An antibody Fv against a Streptomyces leucine zipper domain-containing protein

An arginine on one of the target's helices lay where the antibody's heavy and light chains met, with loops from both gathered around it. The target was a leucine zipper domain-containing protein from Streptomyces, possibly just one domain of it. Every structure and binding outcome described here was computed, and none came from an assay.

The target sequence was: MSHRNARLTVHGRRLLVERVRAGRPVAHVATEMGISRVTAHKWVRRWRTEGEQGLHDRSSQPRTTPHRTPAA

The starting antibody was: VH: EVQLLESGGGVVQPGGSLRLSCAASGFTFSKHEMNWVRQAPGRGLEWVSAIGRYGDLIYYADSVKGRFTISRDNSKNTLYLQMNSLRAEDTAVYYCAKVDSYYSGGKYWSIILYWGQGTLVTVSS VL: DIVMTQSPLSLPVTPGEPASISCRSSQSLLDDDGDNQLDWYLQKPGQSPQLLIYLGSNRYSGVPDRFSGSGSGTDFTLKISRVEAEDVGVYYCMQSLTTLPTFGQGTRLEIK

The predicted pose of the binder on its target:
């Protein structure tokens, strides 16, 4: 855990994303929640890419490979 | 297979407008973030804009902010880019891009890019 | 914006010889969790970019062990210990620290 910033739980990550989705700038939300702008941008990107699943700590296995998903 | 087909490019004078479209197929469009990426001659790839699956979480490169508007219509599997107040530096091939992710080693997502053939936008007097 | 600078931009290599590509960022790419938000991609002719290395040094599934990534903060290197004909293409470093990623200029690797 960083000595300078708190790590967010999944619930905290969800709260971060909810505030940003309500139209608030990422930098402002990061300041409110006591995390760096870098970490806030990371969780916003994960949500944007994968939705709720992107907010969880990752497993070691691939979840989806889009190249293999669609049936012709 | 993922297919992305861009259209709407052309030649336009500075200050003009164009609207780009991207028809998507081969995946569930409504479950994916969509992006515009461009490549100008003599420069690398530039991520222009991103939009989340619900049409929110919209972001723009500083170079286009205030002039470009990204949007999507999930019922038509179509991504759009409205480009206003075009400048010479906007000349590029514009690609519609789908981003997916991969998890390995228990640490993070990685960006896997799929993109179309691109549509050329030329801004010249 | 974070500027990513690659060197060299053109890299002709004799098959079987090593290759090395440098990438520098205008800002540190370390996040609060200690992860370098730096990935390496290969775009082969006529194909979409393929992930090679993620978080600075981790090989993506199926990538041969002749590819390795190193570096931290602002300076990163991709090495190929022994170049093969199938390695031809354009190599990009990309930062994903910001909500929109930025790419390096690309390094074109060719067999001479």
């Amino acid at each position: 855990m960083s000595h300078r910033n708190a790590r967010l739980t999944v619930h905290g990550r969800r709260l971060l994303v909810e505030r940003v989705r309500a139209g608030r700038p990422v930098a402002h939300v990061a300041t409110e929640m006591g995390i760096s702008r870098v970490t806030a941008h990371k969780w916003v990107r994960r949500w944007r890419t994968e939705g709720e699943q992107g907010l969880h700590d990752r497993s070691s296995q691939p979840r989806t490979t889009p190249h293999r998903t669609p049936a012709a | 297979e993922v297919q992305l087909l861009e259209s709407g490019g052309g030649v336009v004078q500075p200050g003009g407008s164009l609207r780009l479209s991207c028809a998507a197929s081969g995946f569930t469009f409504s479950k994916h973030e969509m992006n515009w990426v461009r490549q100008a001659p003599g420069r690398g790839l530039e991520w222009v804009s991103a939009i989340g699956r619900y049409g929110d979480l919209i972001y723009y490169a500083d170079s286009v902010k205030g002039r470009f508007t990204i949007s999507r219509d999930n019922s038509k599997n179509t991504l759009y880019l409205q480009m206003n107040s075009l400048r010479a530096e906007d000349t590029a091939v514009y690609y519609c891009a789908k981003v997916d992710s991969y998890y390995s080693g228990g640490k993070y997502w990685s960006i896997i890019l799929y993109w179309g053939q691109g549509t050329l936008v030329t801004v010249s007097s | 914006d974070i500027v990513m600078t690659q060197s060299p931009l053109s890299l002709p290599v004799t098959p079987g010889e090593p290759a090395s590509i440098s990438c520098r960022s205008s800002q540190s790419l370390l996040d609060d969790d200690g992860d370098n938000q730096l990935d390496w991609y290969l775009q082969k002719p006529g194909q979409s970019p393929q992930l090679l290395i993620y978080l600075g040094s981790n090989r993506y599934s199926g990538v041969p062990d002749r590819f390795s990534g190193s570096g931290s903060g602002t300076d990163f290197t991709l090495k190929i210990s022994r170049v093969e004909a199938e390695d031809v293409g354009v190599y990009y470093c990309m930062q994903s620290l910001t909500t929109l990623p930025t790419f390096g200029q690309g390094t074109r690797l060719e067999i001479k």

That arginine was the target's Arg48, on a largely basic surface that also held Lys42, Arg45 and Arg46. Antibody residues are labelled heavy or light and numbered sequentially along each chain; all others belong to the target. Each mutant was made from, and compared with, the best design so far, its parent.

We began with heavy E33T. Heavy Glu33, in CDR-H1, formed a salt bridge with Arg48, hydrogen-bonded to Thr49 and packed against both. Introduced into this binder, the substitution was a large setback for predicted binding, and was dropped. No reliable pose emerged. Threonine is short and uncharged, so it presumably could not stand in for the carboxylate.

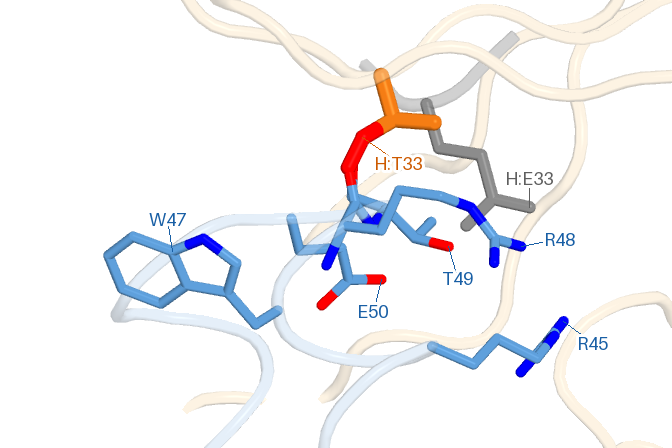
Heavy E33T near Arg45, Arg48 and Thr49, with the old side chain gray, the new one orange and target residues blue. Each close-up shows one of several predicted models, with close polar atoms joined by dashes; the description keeps to bonds found in a majority of the models.

Heavy E33Q replaced the same glutamate, the partner of Arg48 and Thr49, with its amide. Per the model, binding moved downward, and the parent stayed. Again the pose was uncertain. Glutamine keeps the length and can hydrogen-bond, which suggested that the negative charge itself mattered.

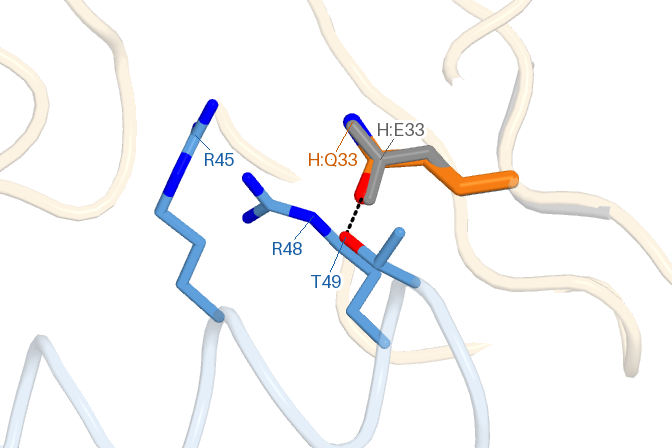
Heavy E33Q with Arg45, Arg48 and Thr49.

Heavy K107F changed a CDR-H3 lysine that only grazed Arg58. The mutant roughly matched the parent in predicted binding and was not kept. The pose shifted, the phenylalanine rested on Ser59, and heavy Tyr108 picked up Gln53, apparently to no net benefit.

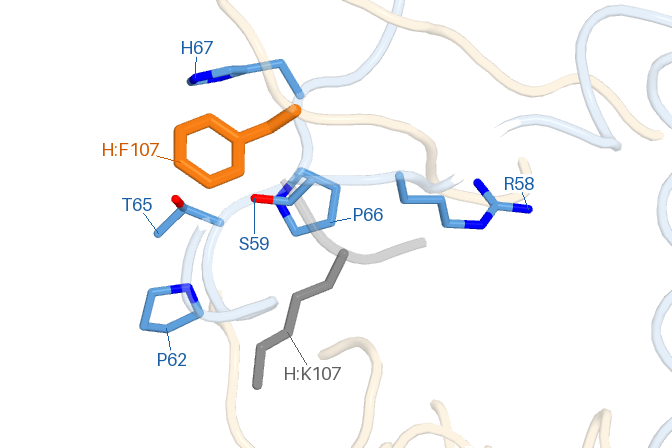
Heavy K107F near Arg58, Ser59 and Pro62, with the old binder laid onto the new pose.

Heavy K107E reversed the charge of that lysine at the fringe of Arg58. It was a neutral change for computed binding, so lysine remained. In a shifted pose, the glutamate packed against Arg58 without a salt bridge, and the backbone of light Ser96 bonded to Arg45. With basic, aromatic and acidic residues faring alike, this position seemed to contribute little.

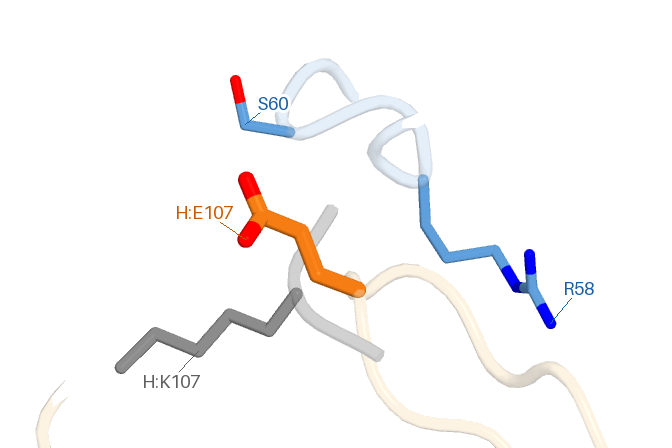
Heavy K107E with Arg58 and Ser60.

Heavy W109T removed a CDR-H3 tryptophan that had no consistent contact with the target. Modelled binding moved upward, and this mutant became the parent. Threonine made no steady contact either, but the pose changed: heavy Ser110 hydrogen-bonded to Thr49, and the light Ser96 backbone to Arg45. The benefit was probably indirect, with a smaller side chain letting the loops settle differently against the helix.

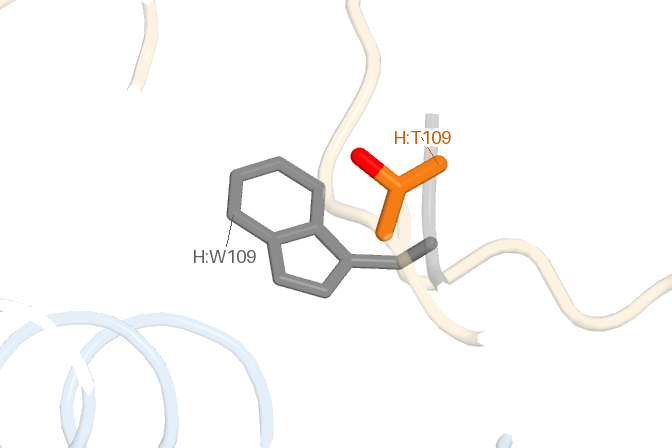
Heavy W109T, with the old binder laid onto the new pose and no target residue close enough to draw.

The next mutant combined heavy Y103L, light D32G and light L97K. Heavy Tyr103 had lain against Arg58, light Asp32 had hydrogen-bonded to Thr39, and light Leu97 had packed on Val38. The set was predicted to underperform the parent by a wide margin and was discarded. It gave no dependable pose. Removing an acid and adding a lysine may have suited this basic surface poorly, but no single substitution could be blamed.

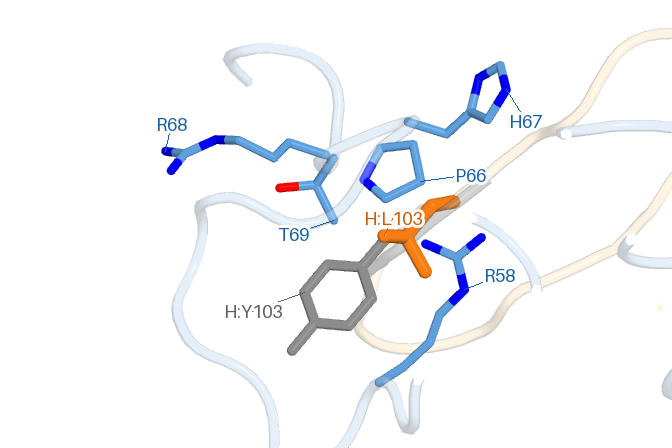
Heavy Y103L with Arg58, Pro66, His67 and Arg68.

Light L97H altered only that CDR-L3 leucine on Val38. It was neutral for predicted binding and was left behind. Histidine still packed on Val38, although the backbone of light Thr98 lost its bond to Arg45. This contact seemed not to require an aliphatic side chain.

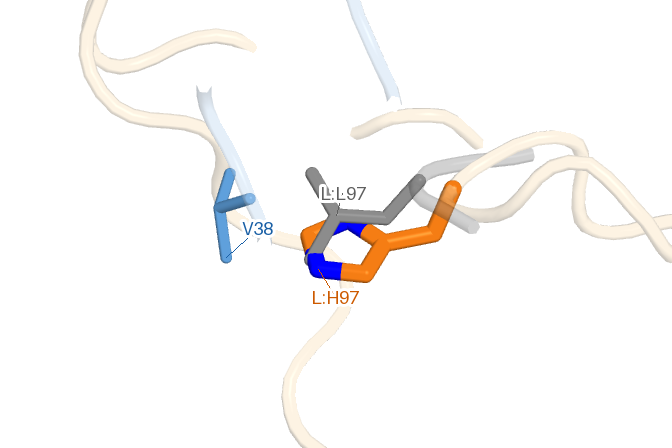
Light L97H beside Val38.

Heavy Y103R returned to the CDR-H3 tyrosine resting on Arg58. Per the model, binding rose, and the arginine was carried forward. It formed a salt bridge with Glu50, against which heavy Ser101 now packed too. It also came close to the like charge of Arg46, but pairing with an acid on this mostly basic face evidently outweighed the repulsion.

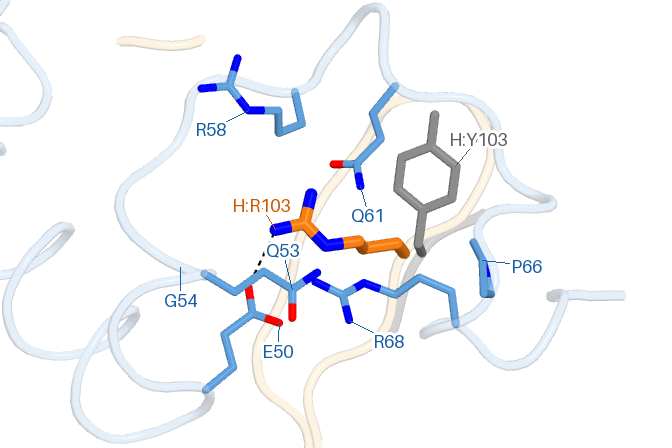
Heavy Y103R with Glu50, Gln53 and Arg58.

Heavy E33D, heavy Y59S and light T99V then came together. Heavy Glu33 held Arg48 and Thr49, and heavy Tyr59 packed on Val44 and Arg48. Light Thr99 hydrogen-bonded to His41, packed on His41 and Val44, and bonded to Arg48 through its backbone. The mutant fell far short of the parent in computed binding and was dropped. No trustworthy pose was found. All three substitutions disturbed the surroundings of Arg48, a plausible cause, though their effects could not be separated.

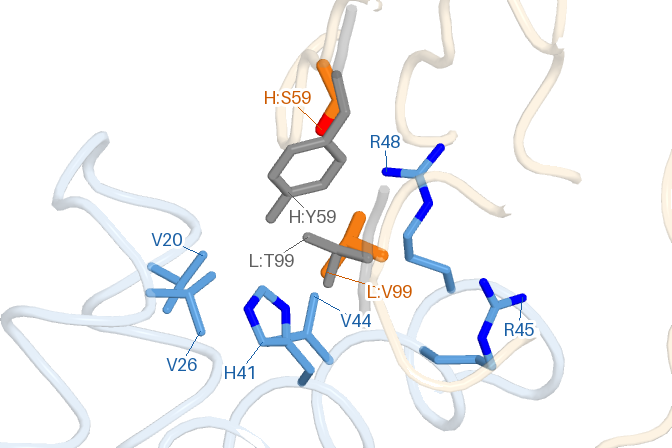
Light T99V and heavy Y59S with His41, Val44, Arg45 and Arg48.

Heavy R53I changed a CDR-H2 arginine that packed on Glu50 and hydrogen-bonded to its backbone. This was a severe setback for predicted binding, and the arginine stayed. The model could not place the complex with confidence. A branched hydrocarbon has no donor for a backbone carbonyl and probably fitted this polar spot badly.

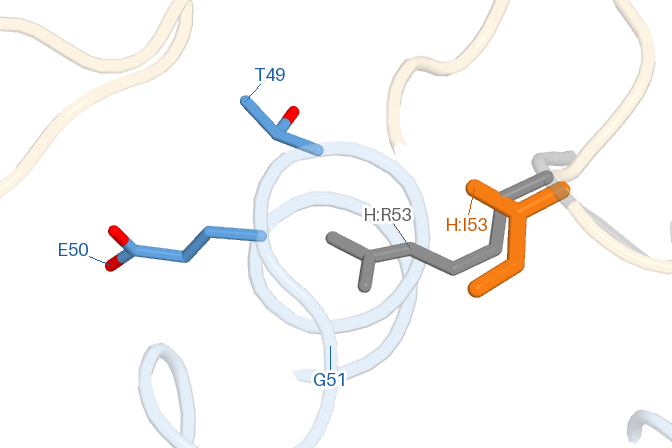
Heavy R53I near Thr49, Glu50 and Gly51, with the mutant laid onto the earlier design's pose.

Light P101D replaced a CDR-L3 proline that just brushed Arg45. Modelled binding moved upward, giving a new parent. The aspartate formed a salt bridge with Arg45, while heavy Ala50 gained packing on Arg48 and heavy Tyr54 on Trp47. Supplying a countercharge to a nearby arginine was the likely source of the gain.

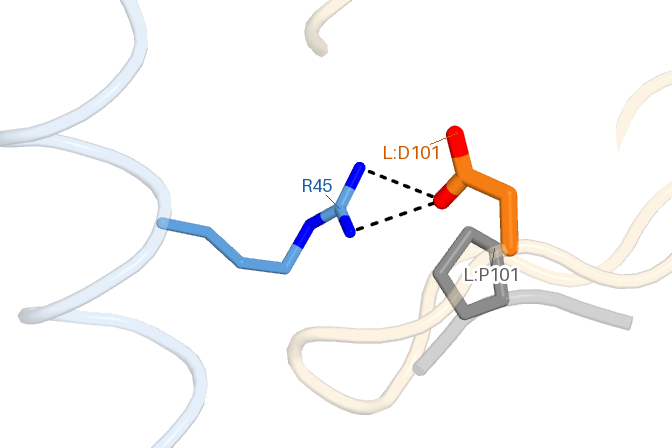
Light P101D beside Arg45.

Light T98L changed a threonine that packed on His41 and whose backbone was by now bonded to Arg45 again. The mutant was predicted to be about level with the parent and was not adopted. Leucine kept both contacts and reached Val38, and new hydrogen bonds formed to Ser36 and Gln53. However, light Asp32 and Asp33 lost salt bridges to Lys42 and Arg46, respectively, so gains and losses may have cancelled.

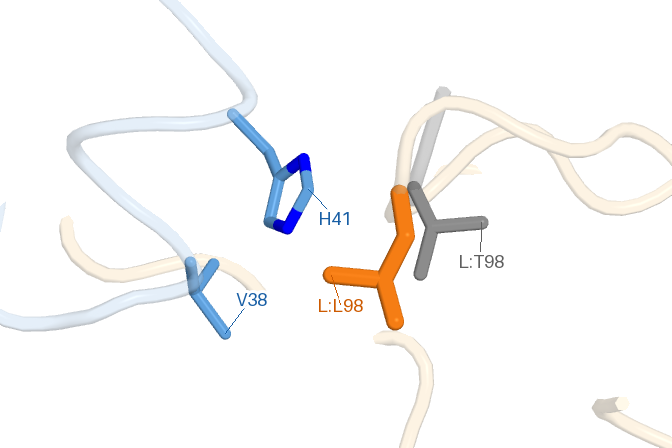
Light T98L with Val38 and His41, with the old binder laid onto the new pose.

Light D101Y exchanged the aspartate paired with Arg45 for an aromatic residue. It was a setback for computed binding, and aspartate was retained. Tyrosine hydrogen-bonded to Arg48 instead, but the pose shifted, heavy Tyr59 came off Arg48, and light Thr98 lost its backbone bond to Arg45. Since aspartate had beaten both proline and tyrosine, a small acid seemed best suited here.

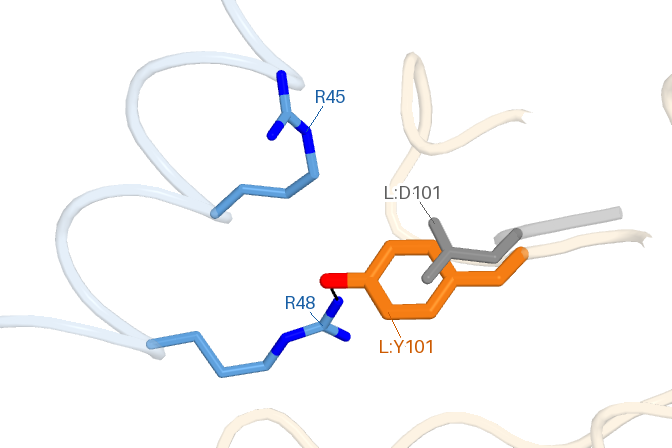
Light D101Y with Arg45 and Arg48.

Heavy R53K put another base in place of the arginine bonded to the Glu50 backbone. Per the model, binding moved neither up nor down, and the parent stood. Lysine only skimmed Arg48, Glu50 and Gly51, while heavy Arg103 gained a bond to the Gln53 backbone. Set beside the isoleucine result, this suggested that a long, positive side chain mattered more than that particular hydrogen bond.

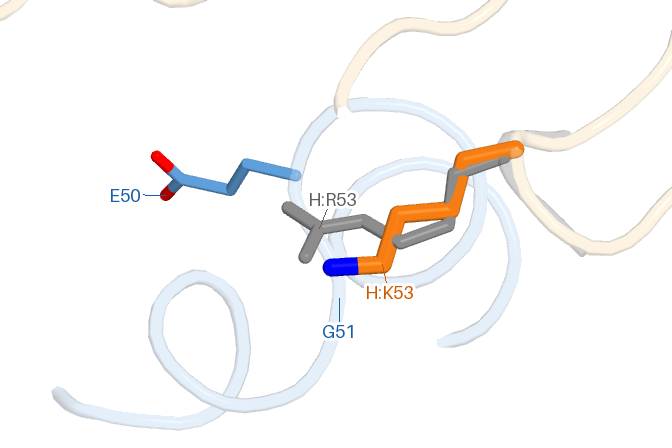
Heavy R53K with Glu50 and Gly51.

Light D33S removed a CDR-L1 aspartate that formed salt bridges with Lys42 and Arg46. The mutant badly underperformed the parent in the prediction and was discarded. It had no convincing pose. A serine hydroxyl presumably could not offset this cluster of positive charge.

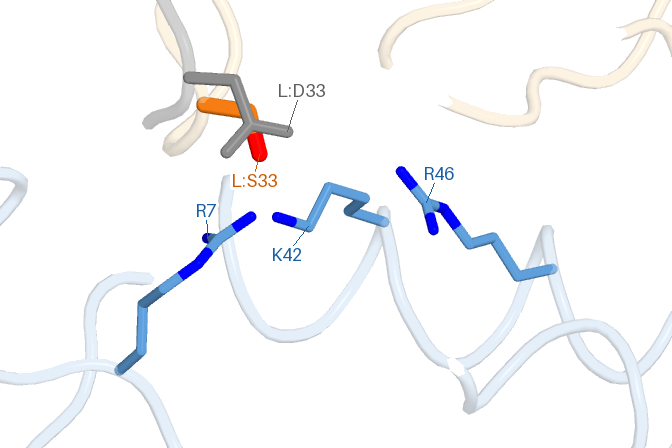
Light D33S near Arg7, Lys42 and Arg46, with the mutant laid onto the earlier design's pose.

Heavy G106A, heavy S110L and light S96I were tried as a set. Heavy Gly106 had no stable contact, heavy Ser110 hydrogen-bonded to Arg45 and packed on Thr49, and the light Ser96 backbone bonded to Arg45. Together they set predicted binding back, and none was kept. The alanine made no steady contact, the isoleucine preserved the backbone bond, and the leucine packed on Arg45 and Thr49 without hydrogen bonding. Trading polar groups for hydrocarbon near Arg45 may have been the cost, though no substitution was tested alone.

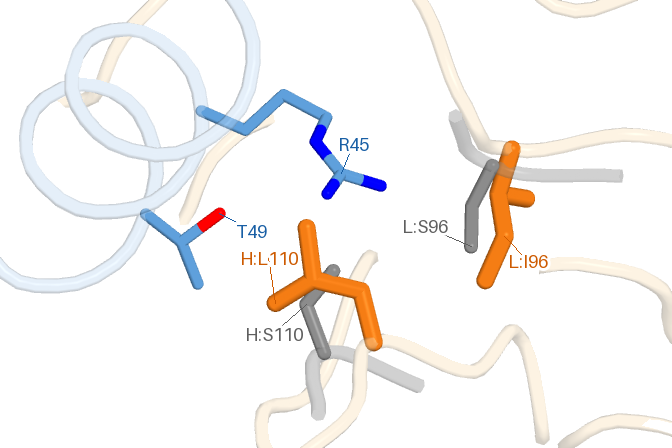
Heavy S110L and light S96I with Arg45 and Thr49.

Light T98V swapped the threonine contacting His41 and Arg45 for a nonpolar residue of the same shape. Modelled binding moved downward, so threonine stayed. Valine still packed on His41, but the backbone bond to Arg45 disappeared, as did the bond from heavy Glu33 to Thr49, although other contacts formed with Thr49 and Val20. Leucine had been tolerated, so the missing hydroxyl alone was an unlikely explanation; valine may have seated the loop differently.

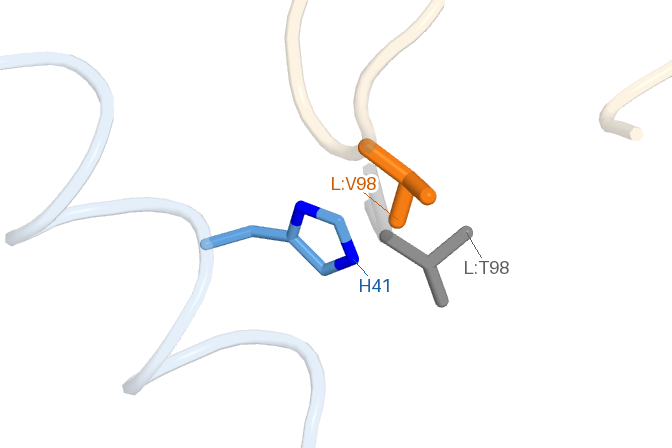
Light T98V beside His41.

Heavy Y54S, light S96Q and light T99Q made up another set. Heavy Tyr54 packed on Trp47, and the light Ser96 backbone bonded to Arg45. Light Thr99 packed on His41 and Val44, with backbone bonds to His41 and Arg48. The mutant outperformed the parent in predicted binding, and all three substitutions were kept. Light Gln99 added side-chain hydrogen bonds to His41 and Arg48, and light Gln96 added packing on Arg45. Heavy Ser54 scarcely reached Trp47, but heavy Arg53 now packed there. The longer polar side chains may have compensated for lost salt bridges from light Asp32 to Lys42 and light Asp33 to Arg46, though the credit belonged to the set.

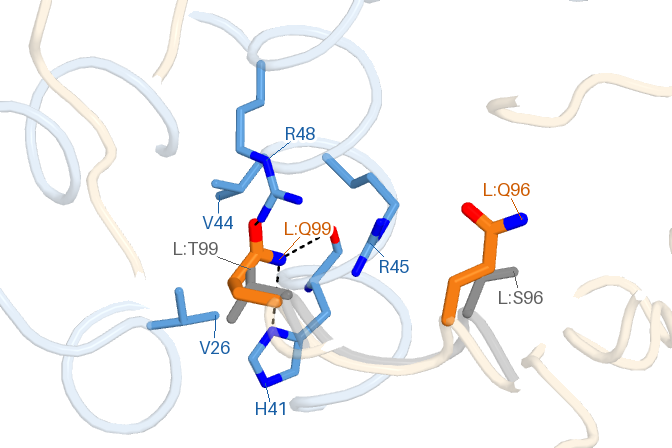
Light T99Q and light S96Q with His41, Val44, Arg45 and Arg48.

That mutant was the best design overall, with a confidently modelled interface and far better predicted binding than the start. It carried heavy Y54S, Y103R and W109T, and light S96Q, T99Q and P101D.

Its sequence was: VH: EVQLLESGGGVVQPGGSLRLSCAASGFTFSKHEMNWVRQAPGRGLEWVSAIGRSGDLIYYADSVKGRFTISRDNSKNTLYLQMNSLRAEDTAVYYCAKVDSYRSGGKYTSIILYWGQGTLVTVSS VL: DIVMTQSPLSLPVTPGEPASISCRSSQSLLDDDGDNQLDWYLQKPGQSPQLLIYLGSNRYSGVPDRFSGSGSGTDFTLKISRVEAEDVGVYYCMQQLTQLDTFGQGTRLEIK

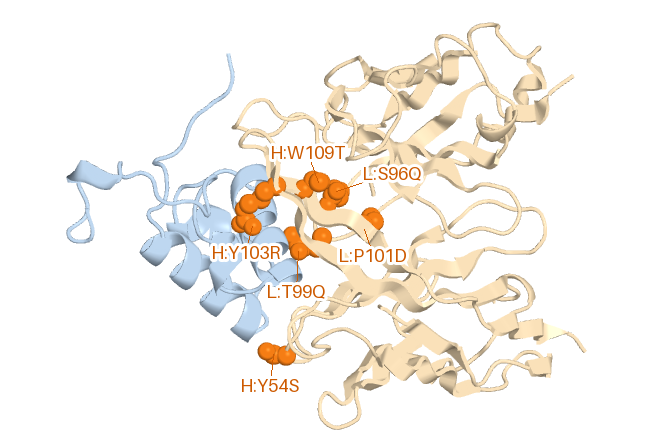
The whole final complex, with the target pale blue, the binder pale orange and side chains that differ from the start as orange spheres.

So what did this target want? Above all, the predictions favored acids facing its basic helix: glutamate at heavy 33 for Arg48, aspartate at light 33 for Lys42, and aspartate at light 101 for Arg45. Around Glu50 they favored the opposite charge, with arginine at heavy 103 and arginine or lysine at heavy 53. They also preferred threonine to tryptophan at heavy 109 and, as part of a set, glutamines at light 96 and 99. Heavy Asp56 paired with Arg21, and heavy Leu57 and Tyr59 packed on Arg48, though none was tested alone. Heavy 107 was permissive, light 97 accepted histidine, and light 98 accepted leucine.

The predictions argued against valine at light 98, isoleucine at heavy 53 and, most consistently, any substitution that took away an acid paired with Lys42, Arg45 or Arg48.